Interface edits in an antibody Fv designed against BtrV

The binder covered a mostly helical surface of BtrV, a putative anti-sigma factor antagonist from Bordetella bronchiseptica. Exposed leucine, phenylalanine and isoleucine side chains formed a nonpolar patch there, bordered by lysine and arginine. Beside it lay a second patch of proline, valine and alanine, with a glutamate at its edge.

Target sequence: MKLTMDKIDGMLIACLQGVVNSANAEQLEAELAAQVDKGERRVVLDLGRLDYISSAGLRVVLLVAKQLRQVQGELVLCELKPHVREVFEISGFLSIFPVANSREAAAAAFKTALPR

Starting Fv: VH: EVQLVESGGGLVQPGGSLRLSCAASGFTFSEYYMNWVRQAPGKGLEWVGEIGRLLFSYTTHYAESVKGRFTISRDDSKNSLYLQMNSLKTEDTAVYYCARLHSWLRQLLEDDDDLEPWGQGTTVTVSS VL: DIVMTQTPLSLSVTPGQPASISCKSSQSLVALFGVTALNWVLQKPGQSPQRLIYEASKRASGVPDRFSGSGSGTDFTLKISRVEAEDVGVYYCMQSLNGYTFGQGTKLEIK

Backbone model:
């Protein structure tokens, strides 16, 4: 799996591509957690290039969101492919994580709901 | 401290409509999913539905028994939750509670926050 | 749709004696990460409900340690080691795995 990061308009855009499983979930957690530790509060996880995510990967998403909530930040998901969206839906994640259609829509959601 | 106060209950005929309100205080209302739960006379508790936060575009979910007839809405600027009930039936007779409930996954997200406040309830009677 | 079934529906207990309430779900309540989505809720006379137990066995804040929850999969038990007068009310199990569903309730009374 590959993780690339950009900072745009006070948001961190983390683009996750490939496969997330038990073999790489710990590294993904460490990389995302480090960004929150550095002070990132508005995080968008772009899943547009994500082919597969296991329960270990879903646990990382939850742990990062929990870390953000502890510091009054938020995690927004975007660009979910249909099969990945189904995984998030079946697991119940869509009931607790905001999902935007695009990075631009995620930015708009942050401005409306977390204006700062 | 944390309070939820329901209002708007009353007597209504079958086929009628009624709108319930819930005023919240003592917490940041806009950060939470909100729920309606009802209790028919001498019966147990029944979940009615939920409404999400602004970041979730205020998405709603309903119990099958009320789907298509009831609508949940909220006004975060007024710390208020609403339940619009249309096409009321006698089986909708109940005390209606607003509540802040946690699903299993929201509980994990908020693992140090086990508070689930409920209001005192407001009574709806649907009778000819 | 997850159905929750409680037994008994009514229980009369001498103060200081133990009480036990059973709850069965129509399907497993084990969620991801090994979490069990089972809660116990008490409605005291004239009051609104309050949560006693979450994740099958964790006590909510302020709940006395005479209350304990146990169980796995589909079978759950709430135990009160020594019933006190303030424990009267109706006890509900509630699943929080997919939406929320309550059991029928168990009314606990003092003899």
């Amino acid at each position: 799996m590959k993780l690339t990061m950009d900072k745009i308009d006070g948001m961190l855009i983390a683009c996750l591509q490939g496969v997330v499983n038990s073999a790489n979930a710990e590294q993904l957690e460490a990389e995302l957690a480090a960004q929150v530790d550095k002070g990132e509060r508005r995080v968008v996880l772009d899943l547009g290039r994500l082919d597969y995510i296991s329960s270990a990967g879903l646990r990382v998403v939850l742990l990062v969101a929990k870390q953000l909530r502890q510091v009054q930040g938020e995690l927004v998901l975007c660009e979910l492919k249909p099969h990945v969206r189904e995984v998030f839906e079946i697991s119940g994640f869509l009931s607790i994580f905001p999902v935007a259609n695009s990075r631009e829509a995620a930015a708009a959601a942050f401005k409306t709901a977390l204006p700062r | 401290e944390v309070q939820l106060v329901e209002s708007g209950g009353g007597l209504v005929q079958p086929g009628g409509s009624l709108r319930l309100s819930c005023a919240a205080s003592g917490f940041t209302f806009s950060e939470y999913y909100m729920n309606w739960v009802r209790q028919a006379p001498g019966k147990g508790l029944e979940w009615v539905g939920e409404i999400g936060r602004l970041l979730f575009s205020y998405t709603t979910h309903y119990a099958e028994s009320v789907k298509g007839r009831f609508t949940i809405s909220r006004d975060d600027s007024k710390n208020s939750l609403y339940l619009q009930m249309n096409s009321l039936k006698t089986e909708d007779t109940a005390v209606y509670y607003c509540a802040r409930l946690h699903s299993w996954l929201r509980q994990l997200l908020e693992d140090d926050d086990d508070l689930e406040p409920w209001g005192q309830g407001t009574t709806v009677t649907v009778s000819s | 749709d997850i159905v929750m079934t409680q037994t008994p529906l009514s229980l009369s207990v001498t103060p200081g004696q133990p009480a036990s309430i059973s709850c069965k779900s129509s399907q497993s309540l084990v969620a991801l990460f090994g979490v069990t989505a089972l809660n116990w809720v008490l409605q005291k006379p004239g009051q609104s409900p309050q949560r006693l137990i979450y994740e099958a066995s964790k006590r909510a804040s302020g709940v006395p340690d005479r209350f304990s929850g146990s169980g796995s999969g589909t079978d759950f038990t709430l135990k009160i080691s020594r019933v006190e007068a303030e424990d009267v009310g109706v006890y509900y199990c509630m699943q929080s795995l997919n939406g929320y569903t309550f059991g029928q309730g168990t009314k606990l009374e003092i003899k």

HC and LC mark residues of the binder's heavy and light chains, and numbering runs sequentially along each chain rather than following an antibody scheme. All structures were predicted by computation, and every outcome was calculated from the modelled interface, not measured. Each mutant was made from and compared with the reference, meaning the best design so far, which at first was the starting Fv.

Mutant 1. HC L105->V, R106->N and L109->N were combined in CDR-H3. HC L105 had rested on target L62, G92, F93 and I96, HC R106 had hydrogen-bonded to the target S95 backbone, and HC L109 had lain against target L62, A65, K66 and R69. The modelled interaction became far weaker. No reliable binding pose emerged, so new contacts could not be assigned. Loss of nonpolar coverage around target L62 was a plausible cause, but no single edit could be blamed.

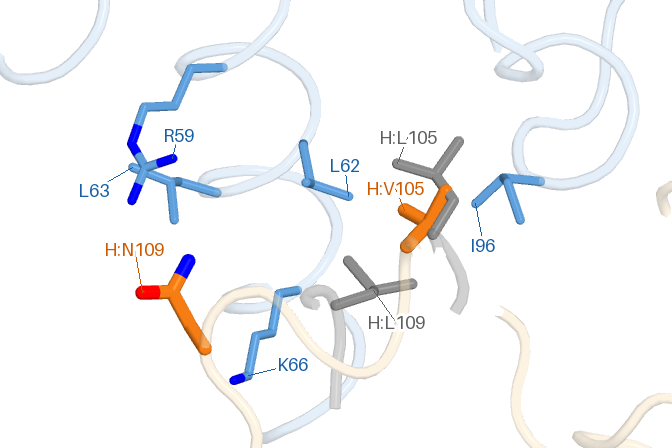
HC L109->N and L105->V near target L62, K66 and I96, with the old binder laid onto the new pose, old side chains in gray, new ones in orange and target residues in blue. Dashes in these pictures mark polar contacts in a single prediction; the discussion ignores those that don't recur across predictions.

Mutant 2. HC D111->Y replaced a CDR-H3 aspartate that had formed a salt bridge with target K66. The edit was predicted to impair binding. The tyrosine hydrogen-bonded to the backbone of target K66 and Q67 and touched K66 and Q70, while HC L54 lost target T112 and LC F33 lost target L58. Fitting a bulky ring at this polar edge may have disturbed packing elsewhere.

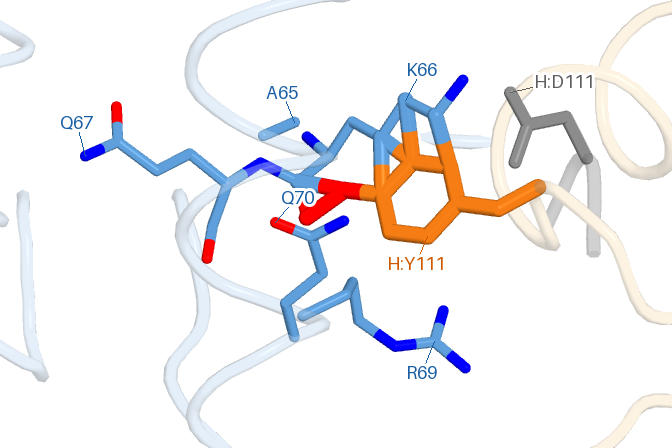
HC D111->Y with target K66, Q67 and Q70.

Mutant 3. HC L105->E was joined by LC L32->T and F33->W in CDR-L1. HC L105 had sat on the nonpolar patch, LC L32 on target S91, and LC F33 on target L58, R59, L62 and F93. Predicted binding was about the same, and the reference stood. The glutamate touched target G92 and S95, while the threonine and tryptophan hydrogen-bonded to the backbone of target I90 and S91, respectively. These bonds may have offset the reduced packing on target L62.

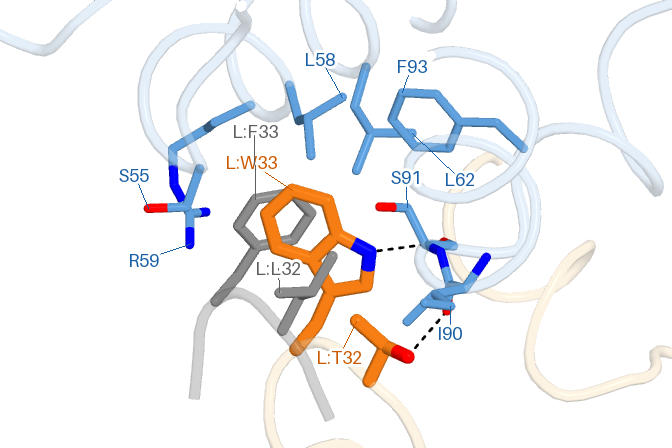
LC F33->W and L32->T with target L58, R59, I90, S91 and F93.

Mutant 4. HC E110->N removed the charge from a salt bridge with target R69. The modelled interaction was essentially unchanged, and the edit was not kept. The asparagine hydrogen-bonded to the same arginine, as did HC Y32, suggesting that neutral polar partners could stand in for the acid.

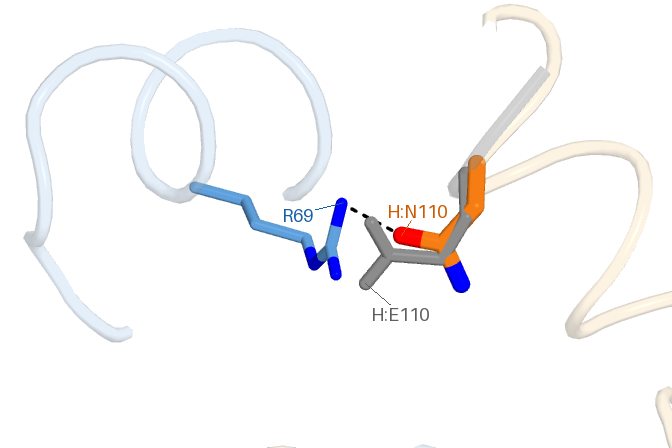
HC E110->N beside target R69.

Mutant 5. HC R53->N and F56->W altered CDR-H2. The arginine had paired with target E74 while lying near the like-charged target R69, and the phenylalanine had covered target S95 through P98. This mutant was predicted to bind far more weakly. The asparagine made no lasting contact, and the tryptophan moved toward target L94, bonding to its backbone and leaving I96 and P98. The lost salt bridge, the larger ring or both could have been responsible.

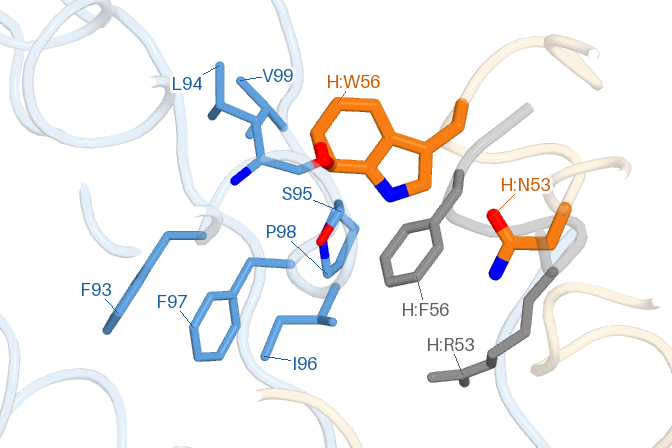
HC F56->W and R53->N with target F93 through V99.

Mutant 6. HC L108->V and LC L32->F changed leucines that had touched target L62 and S91, respectively. Together they were predicted to impair binding. The valine still met target L62, and the phenylalanine reached target S55 and L58 as well as S91. Since the old contacts survived, the contact pattern did not explain the decline.

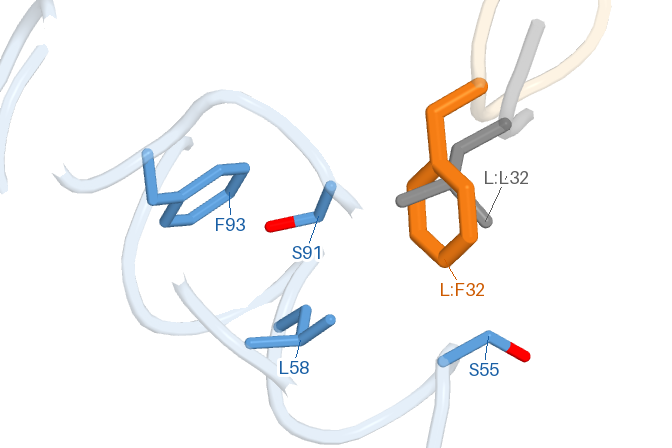
LC L32->F with target S55, L58, S91 and F93.

Mutant 7. HC L55->M replaced a CDR-H2 leucine nestled among target E74, V76, P98, A109 and A113. Predicted binding held level, so the reference was retained. The methionine occupied much the same site, trading target V76 for F110, as might be expected of a flexible nonpolar side chain of similar size.

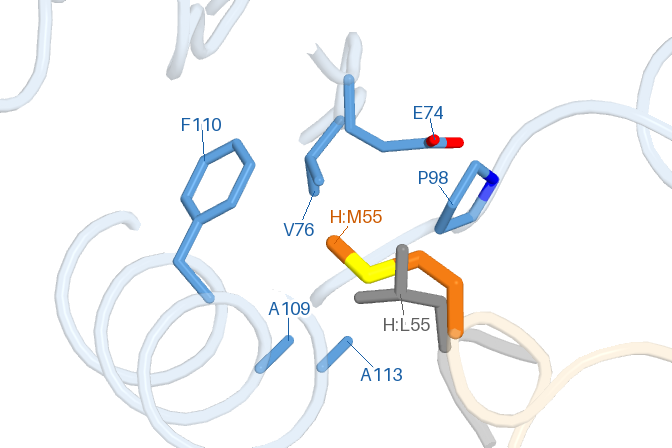
HC L55->M among target E74, V76, P98, A109, F110 and A113.

Mutant 8. HC Y33->M in CDR-H1 was paired with HC L108->W. The tyrosine had hydrogen-bonded to the target S95 backbone, and the leucine had touched target L62. A much weaker modelled interaction resulted. The methionine touched target S95 without bonding to it, the tryptophan spread across target L62, L63 and K66, and CDR-L1 lost contact with target S91 and L58. The large ring may have displaced the light chain, although the edits were not separated.

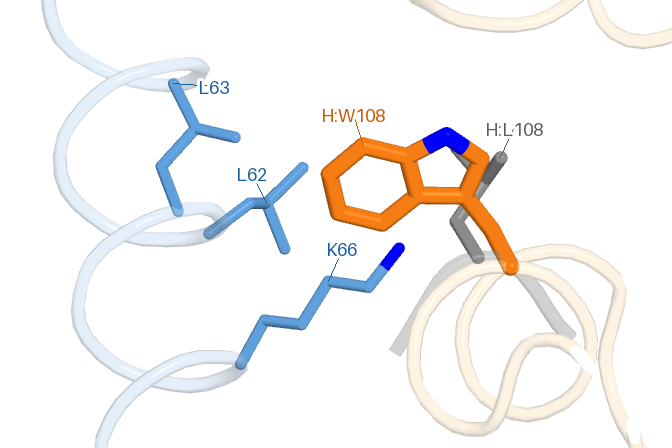
HC L108->W with target L62, L63 and K66.

Mutant 9. HC W104->S shrank a CDR-H3 residue that had only grazed target S91. The mutant was predicted to bind more weakly. The serine did not engage the target, HC L105 came away from target L62 and F93, and HC E110 lost its salt bridge with target R69. The tryptophan may therefore have supported the shape of the loop, positioning other residues while touching little itself.

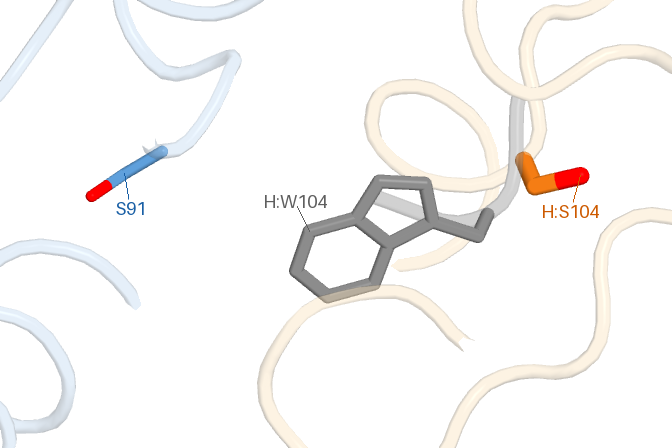
HC W104->S near target S91.

Mutant 10. HC L55->M was combined with HC F56->L. The leucine had filled the site around target P98 and A113, and the phenylalanine had lain along target S95 through P98. The pair was predicted to improve binding, and this mutant became the reference. The methionine again reached target F110, and the new leucine met target I96, F97 and P98. Because the methionine alone had been neutral, the gain appeared to require HC L56, perhaps because a smaller side chain fitted more easily beside HC M55.

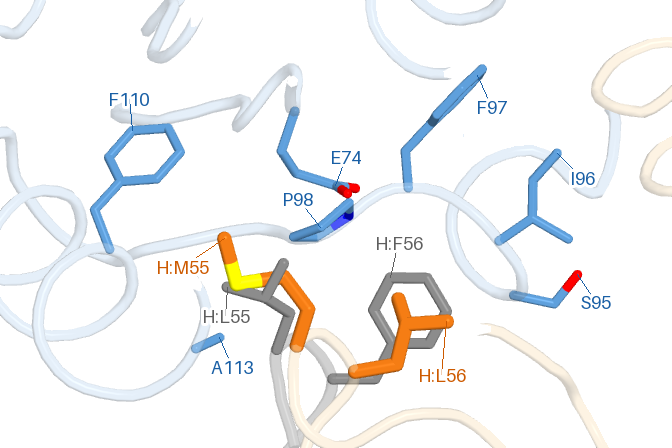
HC L55->M and F56->L with target I96, F97, P98, F110 and A113.

Mutant 11. HC E31->D and M55->R were made together. The glutamate's backbone had hydrogen-bonded to target R69, and the methionine had contacted target E74, P98, A109, F110 and A113. The modelled interaction stayed about as strong, and neither edit was kept. The aspartate only brushed target R69, whereas the arginine retained much of the packing, paired with target E74 and bonded to the target A109 backbone. Its long aliphatic stem probably mimicked methionine, with the polar gains balancing losses nearby.

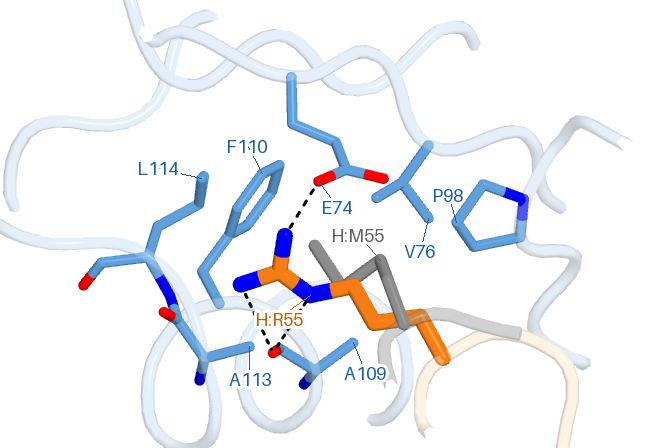
HC M55->R with target E74, P98, A109, A113 and L114.

Mutant 12. HC L115->D changed a CDR-H3 residue that had made no persistent contact with the target. Tighter binding was predicted, and the edit entered the reference. The aspartate also stayed clear of the target, and HC L56 lost contact with target F97, so the contacts did not account for the gain. An effect on loop conformation or a longer-range attraction to the target's basic residues was possible.

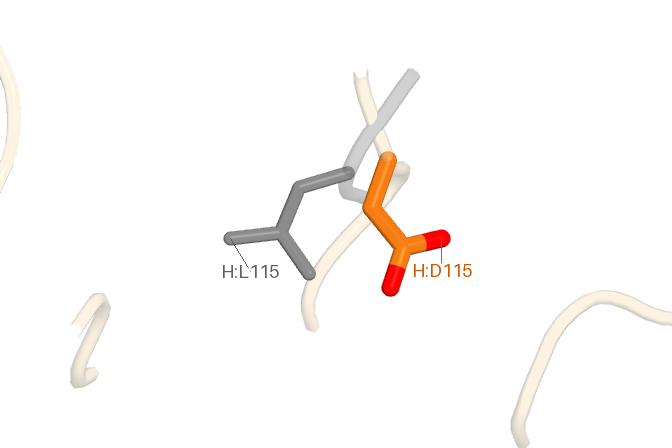
HC L115->D, with no target residue close enough to be drawn.

Mutant 13. HC L109->A and LC F33->E altered residues that shared target L62. The leucine had also touched target A65, K66 and R69, and the phenylalanine target L58, R59 and F93. These edits were predicted to impair binding severely. The alanine reached only target I96, and the glutamate only target R59, with which it formed a salt bridge. That charge pair apparently could not replace the lost nonpolar packing, though each edit's share was unknown.

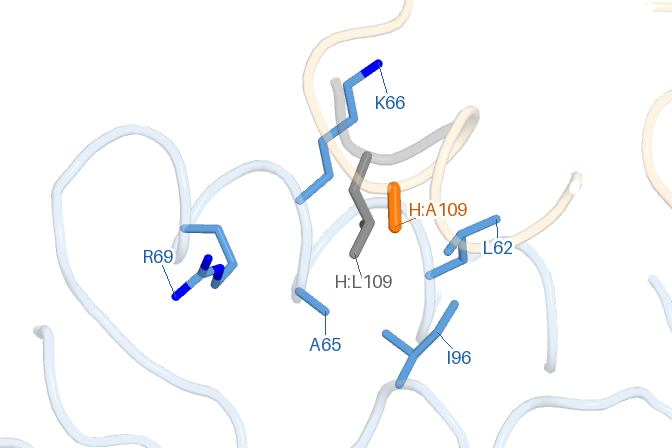
HC L109->A with target L62, A65, K66, R69 and I96.

Mutant 14. HC L108->Q, D112->E and D114->S were introduced in CDR-H3. The leucine had touched target L62, while neither aspartate had a stable target partner. The modelled interaction grew slightly stronger, and all three edits were carried forward. The glutamine still lay against target L62, and the other two residues remained unengaged. The contacts offered no clear reason for the small gain, and no single edit could be credited.

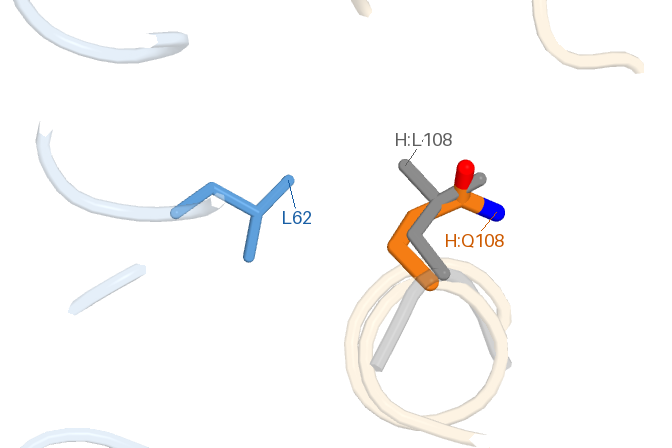
HC L108->Q beside target L62.

Mutant 15. HC Y33->N accompanied HC R106->E. In the reference, the tyrosine had touched target S95 and bonded to its backbone, and the arginine had sat near the like-charged target R69. Predicted binding hardly moved, leaving the reference in place. The asparagine made only glancing contact with target S95 and I96, and the glutamate rested on target I96. Relief of charge repulsion may have compensated for the lost hydrogen bond.

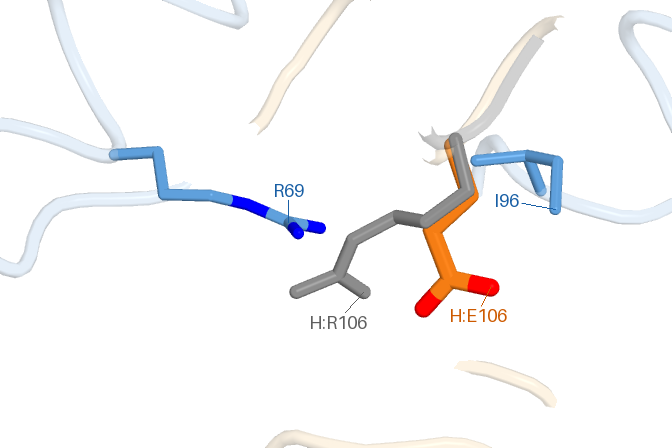
HC R106->E with target R69 and I96.

The best design overall was mutant 14, which carried HC L55->M, F56->L, L108->Q, D112->E, D114->S and L115->D on an unchanged light chain. It was predicted to bind far more tightly than the starting Fv, and its interface was modelled with confidence.

Final Fv: VH: EVQLVESGGGLVQPGGSLRLSCAASGFTFSEYYMNWVRQAPGKGLEWVGEIGRLMLSYTTHYAESVKGRFTISRDDSKNSLYLQMNSLKTEDTAVYYCARLHSWLRQQLEDEDSDEPWGQGTTVTVSS VL: DIVMTQTPLSLSVTPGQPASISCKSSQSLVALFGVTALNWVLQKPGQSPQRLIYEASKRASGVPDRFSGSGSGTDFTLKISRVEAEDVGVYYCMQSLNGYTFGQGTKLEIK

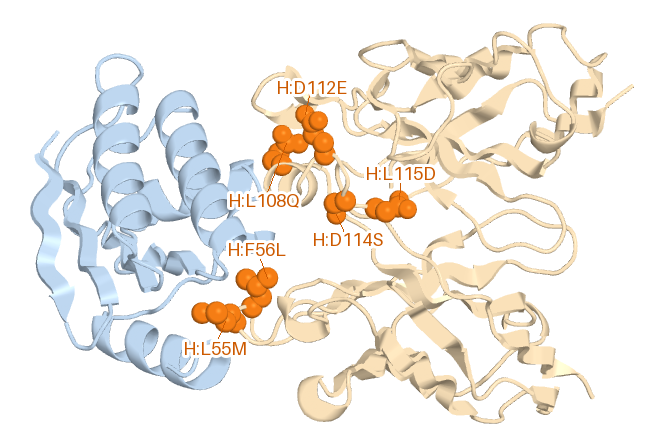
The whole final complex, with the target in pale blue, the binder in pale orange and side chains that differ from the start as orange spheres.

Taken together, the predictions favored sizeable nonpolar side chains over target L58, L62, F93 and I96, supplied by HC L105, HC L109 and LC F33. Both mutants that shortened or polarized HC L109 fared far worse, although each carried other edits, whereas glutamate at HC 105 was tolerated alongside new light-chain hydrogen bonds. Around target P98 and A113, the favored pairing was methionine at HC 55 with leucine at HC 56.

At the rim, the preferred design offered complementary polar groups: HC R53 for target E74, HC Y32 and E110 for target R69, and HC Y33 for the target S95 backbone. Asparagine served about as well at HC 110. Away from close contact, the predictions favored tryptophan over serine at HC 104 and aspartate over leucine at HC 115. They argued against stripping nonpolar coverage from target L62, against tyrosine at HC 111 and, on the less certain evidence of combined edits, against tryptophan at HC 56 or HC 108 and phenylalanine at LC 32, even where those rings added contacts.